# Varying an antibody against a Bacillales thioesterase

The starting design was an antibody Fv modelled against a thioesterase from Bacillales. Every structure and binding outcome here is a computed prediction, with no laboratory measurement behind it.

Target: MFTKQINVRFSECDGLGHVNNTTYYVYMEEARVDLFSLFIPTLDLNEWNLIVASTRCDYLRQVTFAETITVYTWLSRIGSSSMMIEHALQNADGLWVARGQAVMISYDYKDQQATPITADVREILSKHMSAPDGVPDIR

Starting design: VH: EVQLVQSGAEVKKPGSSVKVSCKASGYTFDGHFLHWVRQAPGQGLEWIGEIIPTVDLANYNQKFKDRATLTVDKSTSTAYMELSSLRSEDTAVYYCAREGSSTSPSGHAAIWGQGTLVTVSS VL: DIQMTQSPSSVSASVGDRVTITCKASQGVNNLRAWYQQKPGKSPKLLIYAGNNLHSGVPSRFSDSGSGTDFTLTISSLQPEDFATYFCQQLYDDTFTFGGGTKVEIK

Computed backbone of the complex, before any changes:
């Protein structure tokens, strides 16, 4: 699995002092960058070959300004050209604050079609299929 | 409870098509891969293909690629398997199955439908 | 496709016997494998997935062991309800190949 720490910023909270629901998707996207680099090592936008086709987030606990959040990312499924990406967000007290999923597709933008995940990338991805202990199941 | 309920048994003539339905309940339909597996009388299990309902993207066993079509209707949480150009050797029980937990390596079929007998006879 | 060679095709055994069923994959599949049990007229039932992870409600007499190419389902003390057909499956690539099955019969 991959891990990413995020410090919650003032501008990310709503008028009630809690992280805005849409901001959780930004945290999950930040957490996928190490996964992106397996497909595009340079992260060069001219070489981009991924589509995020869908994302979802279940909100479990509120998060406030100045909290530190750890985002865990793993794969629950590696398809022919698609991947099911799992996210779990944990606060500094070890409590789960959000649970997410994303569907990513290996994609050729010039030919506008899904492409097979290469054997080399598949082997590396297969090492990241374990969740952290105690993560809530997706509903 | 998580359930997969399949359409009833069918009798078909060679050269025709069959469309088997699989209605899902008790979970978020978009969040899991669905598989189709068949079993001819007295034979083993044969994987037909899979579909991820989120993006309506299917992957097929090469043996069936030209004759099988997997689709979903997300509004009814129903998956479909259509098999065309039927032959007598297509006589089998057809199963739909959902993958297991998202917290461990998946691809394993944890929840199975009751099966649909398709008989191809002249 | 990754070929899954399952053996034996059948075994006659008595209640209390230790039964072993083997699968050989044509290439390494790591722990990405599963075992299923099927009784006549019933849908297959998941027993074990991703190495030695027992599915909910599966008795501890069932176990998986082995390497990425050679693995074994063991029933440590056969019970009357264990007379069934057993299948292995690889989950490593996108072909999801099943083994040919092993019928466990009463002796």
């Amino acid at each position: 699995m991959f891990t990413k720490q995020i410090n919650v910023r003032f501008s990310e909270c709503d008028g009630l002092g809690h992280v805005n629901n849409t901001t959780y998707y930004v945290y999950m996207e930040e957490a996928r960058v190490d996964l992106f680099s397996l497909f595009i090592p340079t992260l060069d936008l001219n070489e981009w070959n991924l589509i995020v086709a869908s994302t979802r987030c279940d909100y479990l606990r509120q998060v406030t300004f100045a909290e530190t959040i750890t985002v865990y990312t793993w794969l629950s499924r590696i398809g022919s050209s698609s991947m099911m990406i799992e996210h779990a967000l944990q606060n500094a007290d070890g409590l789960w604050v959000a649970r997410g999923q994303a569907v990513m597709i290996s994609y050729d933008y010039k030919d506008q079609q899904a492409t097979p995940i290469t054997a080399d990338v598949r082997e590396i991805l297969s090492k990241h299929m374990s969740a952290p202990d105690g993560v809530p199941d997706i509903r | 409870e998580v359930q997969l309920v399949q359409s009833g048994a069918e009798v078909k003539k060679p050269g025709s098509s069959v469309k088997v339905s699989c209605k899902a309940s008790g979970y978020t339909f978009d969040g899991h891969f669905l598989h189709w597996v068949r079993q001819a009388p007295g034979q083993g299990l044969e994987w037909i293909g899979e579909i991820i309902p989120t993006v309506d993207l299917a992957n097929y066993n090469q043996k069936f690629k030209d004759r099988a079509t997997l689709t979903v209707d997300k509004s009814t949480s129903t998956a479909y398997m259509e098999l065309s150009s039927l032959r007598s050797e297509d006589t089998a029980v057809y199963y739909c199955a959902r993958e297991g937990s998202s917290t461990s390596p998946s691809g394993h079929a944890a929840i199975w439908g009751q099966g649909t007998l398709v008989t191809v006879s002249s | 496709d990754i070929q899954m060679t399952q053996s034996p095709s059948s075994v006659s055994a008595s209640v209390g016997d230790r039964v072993t069923i083997t699968c050989k994959a044509s290439q390494g599949v790591n722990n990405l494998r599963a075992w299923y049990q099927q009784k006549p007229g019933k849908s297959p039932k998941l027993l074990i997935y991703a190495g030695n992870n027992l599915h909910s409600g599966v008795p501890s007499r069932f176990s998986d062991s082995g390497s990425g190419t050679d693995f074994t389902l063991t029933i440590s003390s056969l019970q009357p309800e264990d007379f069934a057909t057993y299948f292995c499956q690889q989950l490593y690539d996108d072909t999801f190949t099943f083994g040919g099955g092993t019928k466990v019969e009463i002796k």

Numbering is sequential along each chain. The antibody sat across several target strands and neighboring loops. Heavy-chain E50 and E99 formed salt bridges with target R77, while heavy-chain F33 and light-chain F96 rested against it. CDR-H2 covered target V103 and I105, CDR-H3 hydrogen-bonded to target W74 and S76, and CDR-L3 reached target S80.

## Round 1: Heavy-chain 28 and 31

The heavy chain received T to I at position 28 and G to D at position 31. T28 had grazed target R56 and R139, and G31 target M84 and Q101. The pair was predicted to bind more weakly. No reliable pose emerged to explain why.

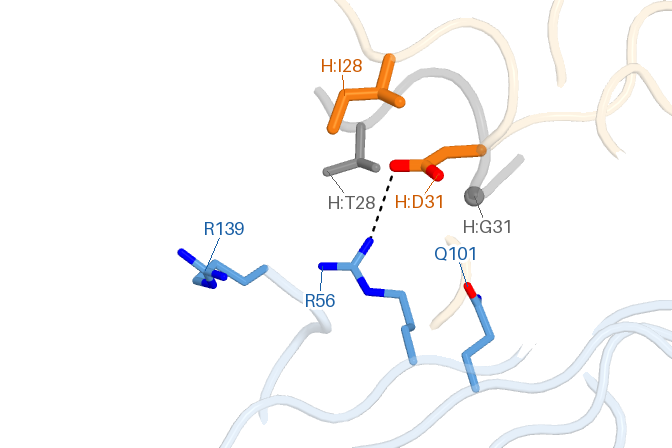
Heavy-chain T28 to I and G31 to D near target R56, Q101 and R139, with old side chains gray, new ones orange and target residues blue. Each close-up shows one of several predicted models, with close polar atoms joined by dashes; only those that persist from model to model count as bonds in the text.

## Round 2: Heavy-chain 33 and 102

Next came heavy-chain F to L at position 33 and S to A at position 102. F33 had leaned on target R77, while S102 hydrogen-bonded to target R99 and, through backbone, W74. The calculation disfavored the pair. The pose was uncertain, though losing serine's hydroxyl was one possible cost.

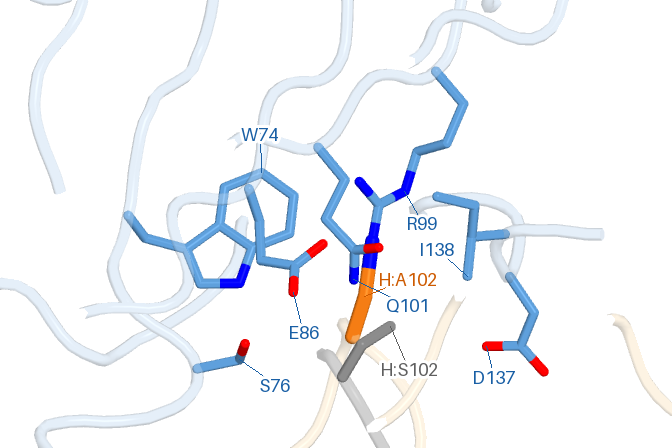
Heavy-chain S102 to A near target W74 and R99.

## Round 3: Heavy-chain 102 and light-chain 29

Heavy-chain S to N at position 102 altered the same partner of target R99, alongside light-chain V to I at position 29, which had no steady contact. Together they were predicted to diminish binding. Without a dependable pose, neither could be singled out.

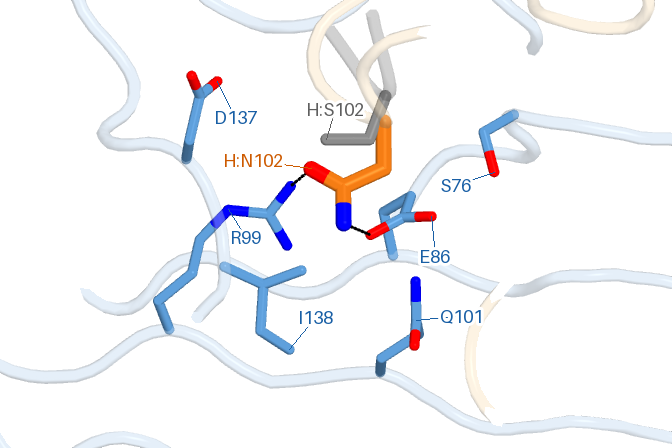
Heavy-chain S102 to N near target E86 and R99.

## Round 4: Heavy-chain 52

Heavy-chain I to S at position 52 replaced a residue that brushed target S82 and M84. The substitution was computed to be unfavorable. The variant could not be placed reliably, but small, polar serine may have covered the methionine poorly.

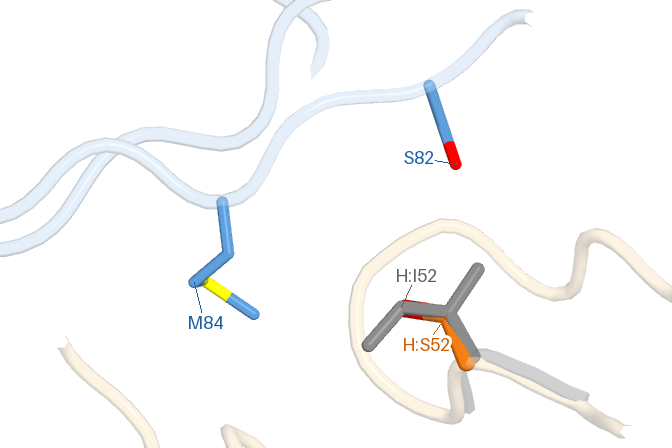
Heavy-chain I52 to S, laid onto the earlier pose beside target S82 and M84.

## Round 5: Heavy-chain 31

Still on the starting design, heavy-chain G to W at position 31 changed a residue that scarcely reached target M84 and Q101. The variant was predicted to bind far more tightly and became the best design so far.

Tryptophan lay across target S54, T55, R56, M84, Q101, A102 and V103. Its broad, flat ring probably buried strand surface that glycine had left open. Elsewhere, heavy-chain T103 shifted its packing from target D137 to V135.

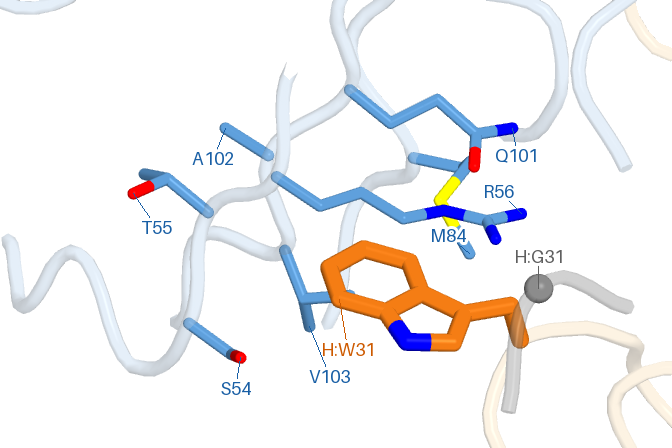
Heavy-chain G31 to W near target R56, M84, Q101 and V103.

## Round 6: Heavy-chain 31

Heavy-chain W to T at position 31 exchanged the ring spanning those strands for a short, branched side chain. The modelled interface deteriorated sharply. Threonine only skimmed target R56, M84, Q101, I138 and R139, and was apparently too small to cover the patch.

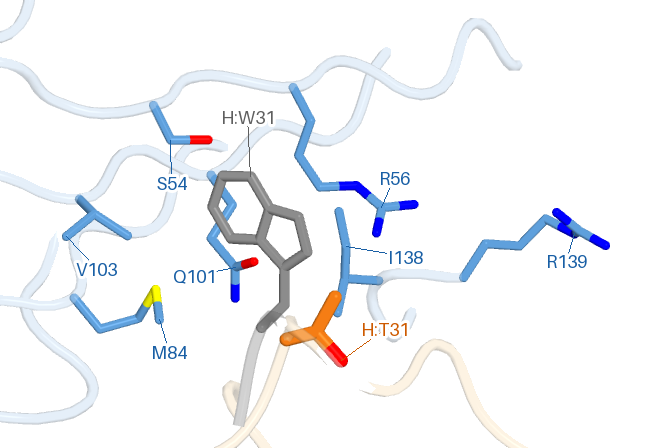
Heavy-chain W31 to T near target R56, M84 and Q101.

## Round 7: Heavy-chain 99

Heavy-chain E to R at position 99 reversed a charge that had paired with target R77. Predicted binding was far weaker. The arginine hydrogen-bonded to target S76, including its backbone, but this seemingly could not repay losing the salt bridge and bringing a positive charge near R77.

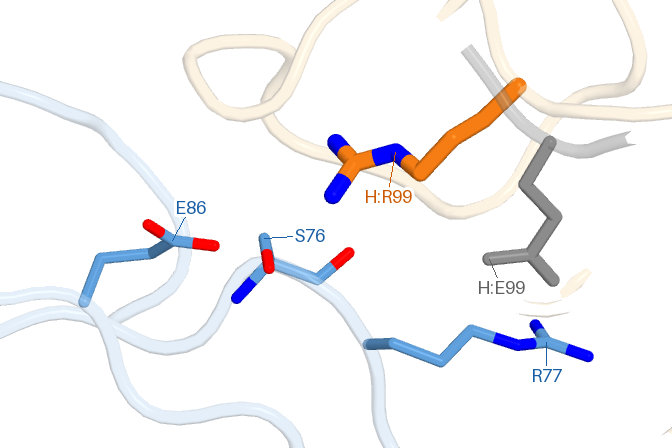
Heavy-chain E99 to R near target S76, R77 and E86.

## Round 8: Light-chain 94

Light-chain D to Y at position 94 replaced a residue that touched and hydrogen-bonded to target S80. The calculation disfavored it. Tyrosine reached target G79, S80 and R122 but lacked the hydrogen bond, suggesting that polar pairing mattered more than bulk at this loop.

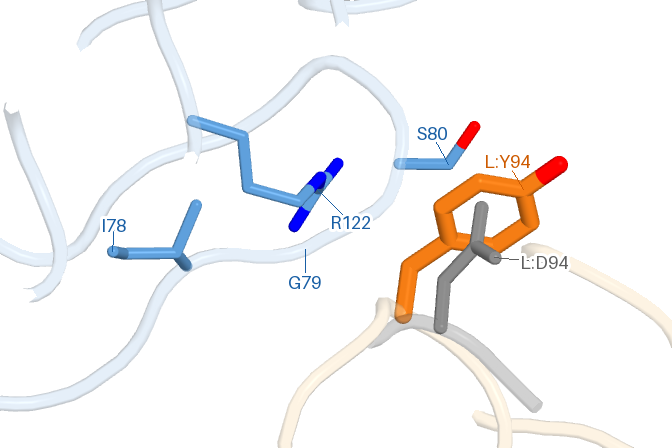
Light-chain D94 to Y near target G79, S80 and R122.

## Round 9: Heavy-chain 106

Heavy-chain S to G at position 106 changed a residue bonded to the backbone of target S76 through both its own backbone and its hydroxyl. This was predicted to boost binding and was carried forward with heavy-chain W31.

Only the bond between backbones remained, so the contacts did not explain the gain. Glycine's flexibility may have let the loop settle with less strain.

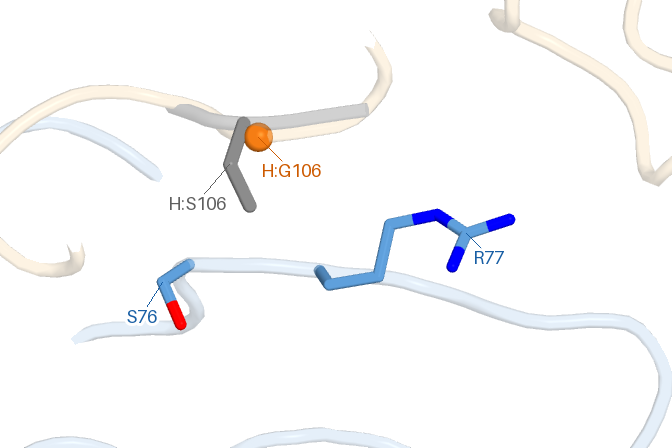
Heavy-chain S106 to G near target S76 and R77.

## Round 10: Heavy-chain 99 and light-chain 30

Heavy-chain E to R at position 99 was combined with light-chain N to R at position 30. The glutamate had paired with target R77, and the asparagine had hydrogen-bonded to target S126. The combination was computed to be strongly unfavorable.

Heavy-chain R99 formed a salt bridge with target E86, and light-chain R30 did so with target E123 while approaching the like-charged target K127. As in round 7, losing the bridge to R77 was a likely cost.

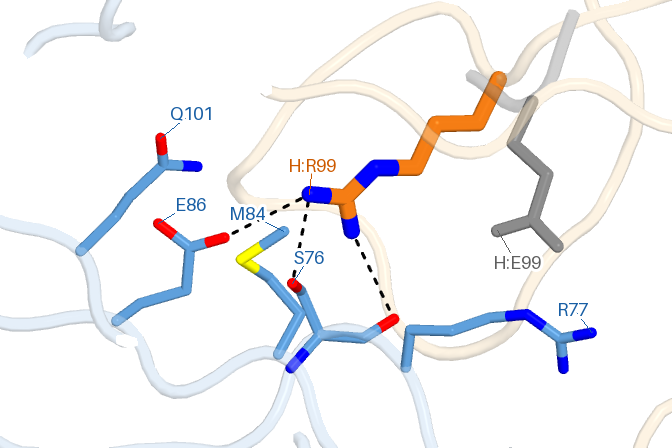
Heavy-chain E99 to R near target R77 and E86.

## Round 11: Heavy-chain 55 and 106

The heavy chain took V to F at position 55, which had touched target V103 and I105, and G to Q at position 106, the backbone partner of target S76. The modelled interface deteriorated greatly.

Phenylalanine met target A53 and I105, while glutamine kept the backbone bond and pressed against target S76 and R77. Either larger residue might have fitted poorly.

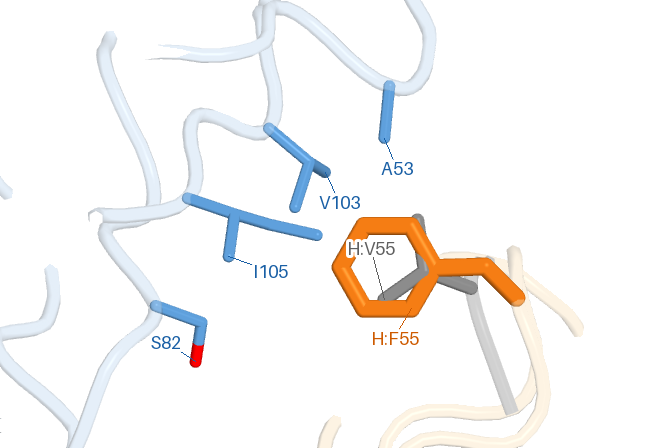
Heavy-chain V55 to F near target A53, V103 and I105.

## Round 12: Heavy-chain 31 and light-chain 30

Heavy-chain W to N at position 31 replaced the ring on the strands, and light-chain N to T at position 30 replaced the partner of target S126. The variant was predicted to bind far more weakly.

Heavy-chain N31 merely brushed target R56, M84 and Q101, and light-chain T30 made no lasting contact. Round 6 suggested that losing tryptophan could account for much of this.

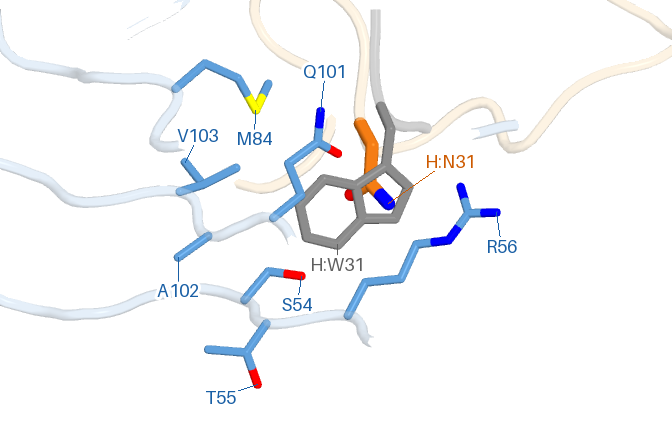
Heavy-chain W31 to N near target R56, M84 and Q101.

## Round 13: Heavy-chain 107 and light-chain 91

Heavy-chain G to I at position 107 accompanied light-chain L to N at position 91. The glycine had grazed target R77, and the leucine had rested against it. The calculation strongly disfavored the pair.

Isoleucine contacted target S76, R77 and M129, while asparagine hardly reached R77. Heavy-chain G106 lost its backbone bond and heavy-chain P105 left M129, suggesting that CDR-H3 had been displaced.

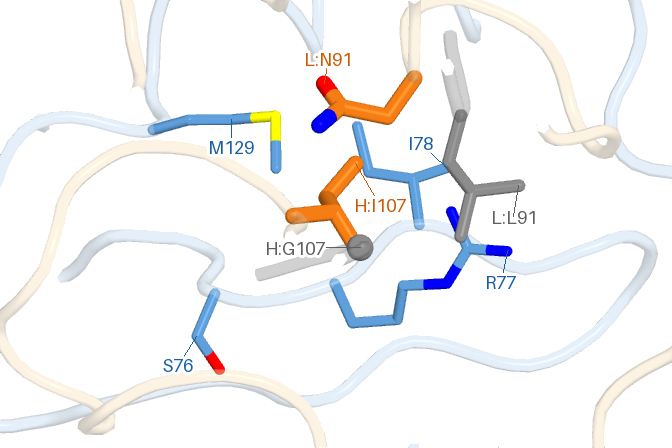
Heavy-chain G107 to I and light-chain L91 to N near target S76, R77 and M129.

## Round 14: Heavy-chain 54 and light-chain 96

Heavy-chain T to V at position 54 came with light-chain F to L at position 96. The threonine had sat against target V103, while the phenylalanine by now had no steady contact. The modelled interface improved, and both substitutions joined the best design so far.

Valine lightly touched target S54 and V103, and leucine target R77. Heavy-chain F33 gained target M84, and heavy-chain V55 traded target I105 for A53. Repacking of neighbors may have helped, but neither substitution was tested alone.

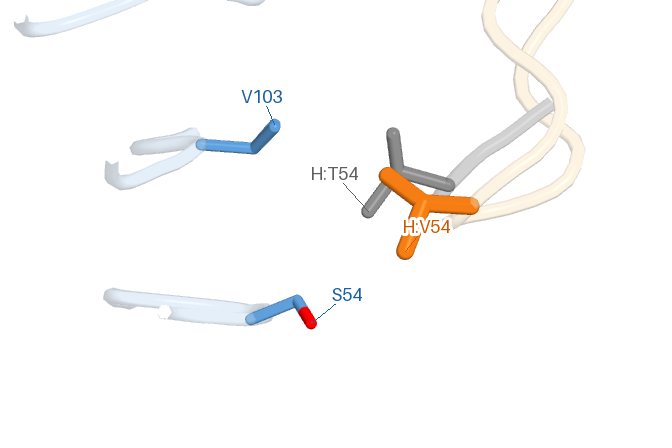
Heavy-chain T54 to V near target S54 and V103.

## Round 15: Heavy-chain 105

Heavy-chain P to L at position 105 changed a residue lying against target M129. It was predicted to diminish binding. Leucine kept that contact, so the cost may have come from losing proline's restraint on loop shape.

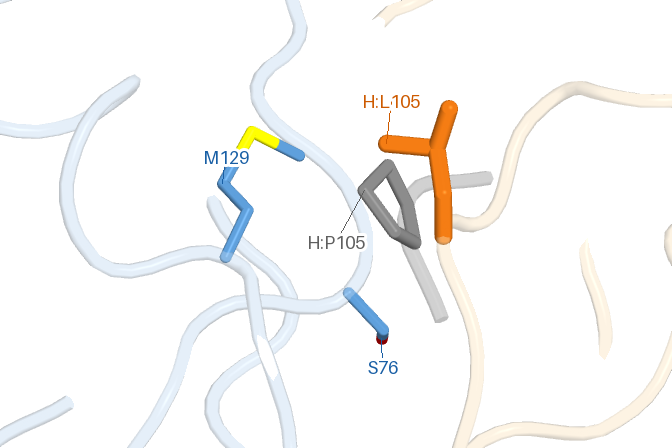
Heavy-chain P105 to L near target S76 and M129.

## Round 16: Heavy-chain 103 and 106

Heavy-chain T to L at position 103 and G to R at position 106 altered the partners of target V135 and S76, respectively. Predicted binding fell steeply.

Leucine added contact with target D137 and arginine leaned on S76, but heavy-chain E99 lost its salt bridge to target R77. That indirect loss plausibly outweighed the added packing.

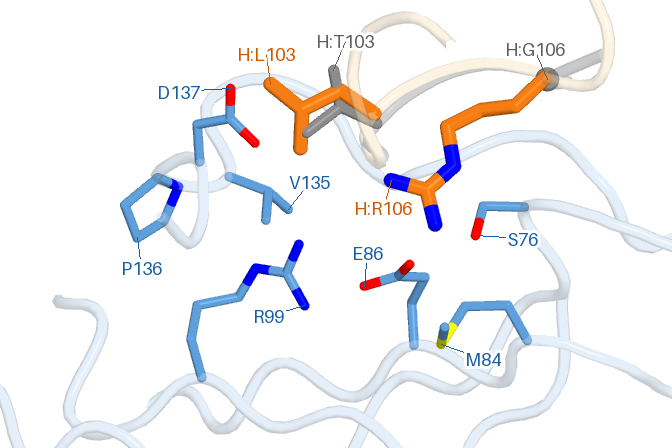
Heavy-chain T103 to L and G106 to R near target S76, V135 and D137.

## Round 17: Heavy-chain 33

Heavy-chain F to L at position 33 replaced a ring touching target R77 and M84. Predicted binding was about the same, and phenylalanine was retained.

Leucine kept both contacts, so aromaticity seemed dispensable. This pointed toward the alanine as the cost in round 2, although the surrounding design differed.

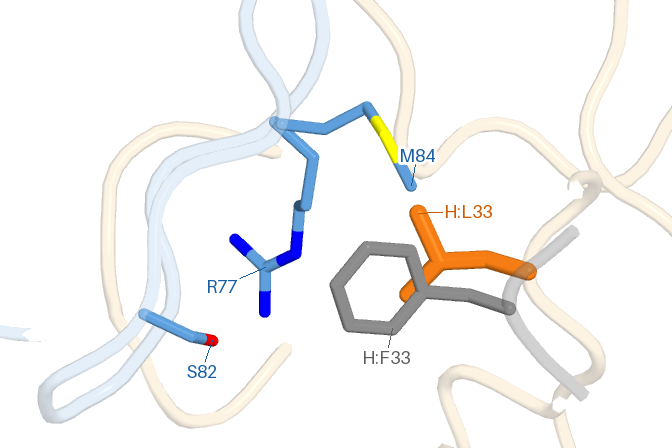
Heavy-chain F33 to L near target R77, S82 and M84.

## What this target wants from a binder

The best design overall came from round 14 and was predicted to bind far more tightly than the start. It carried heavy-chain W31, V54 and G106 with light-chain L96, and its interface was modelled with confidence.

Final design: VH: EVQLVQSGAEVKKPGSSVKVSCKASGYTFDWHFLHWVRQAPGQGLEWIGEIIPVVDLANYNQKFKDRATLTVDKSTSTAYMELSSLRSEDTAVYYCAREGSSTSPGGHAAIWGQGTLVTVSS VL: DIQMTQSPSSVSASVGDRVTITCKASQGVNNLRAWYQQKPGKSPKLLIYAGNNLHSGVPSRFSDSGSGTDFTLTISSLQPEDFATYFCQQLYDDTLTFGGGTKVEIK

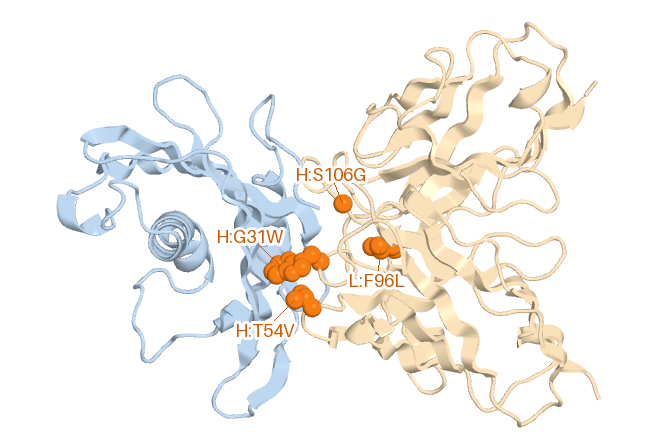
The whole final complex, with the target pale blue, the binder pale orange and side chains that differ from the start as orange spheres.

The predictions favored a broad ring at heavy-chain 31, with tryptophan covering the strands around target M84 and V103. They also favored acidic partners for target R77: heavy-chain E99, with the untested E50 alongside. Near target S76 and M129, the preferred CDR-H3 had proline at 105 and glycines at 106 and 107.

Around this core, the favored design kept hydrophobic residues at heavy-chain 33, 52 and 55, and short hydrogen-bonding ones at heavy-chain 102 and light-chain 30 and 94. Several of these were varied only in pairs, and heavy-chain V54 and light-chain L96 were supported only together.

The calculations argued against shrinking heavy-chain 31, making heavy-chain 99 positive or placing tyrosine at light-chain 94, and less directly against bulk at heavy-chain 106 and 107. Extra contacts were repeatedly disfavored when an existing salt bridge or backbone hydrogen bond was lost with them.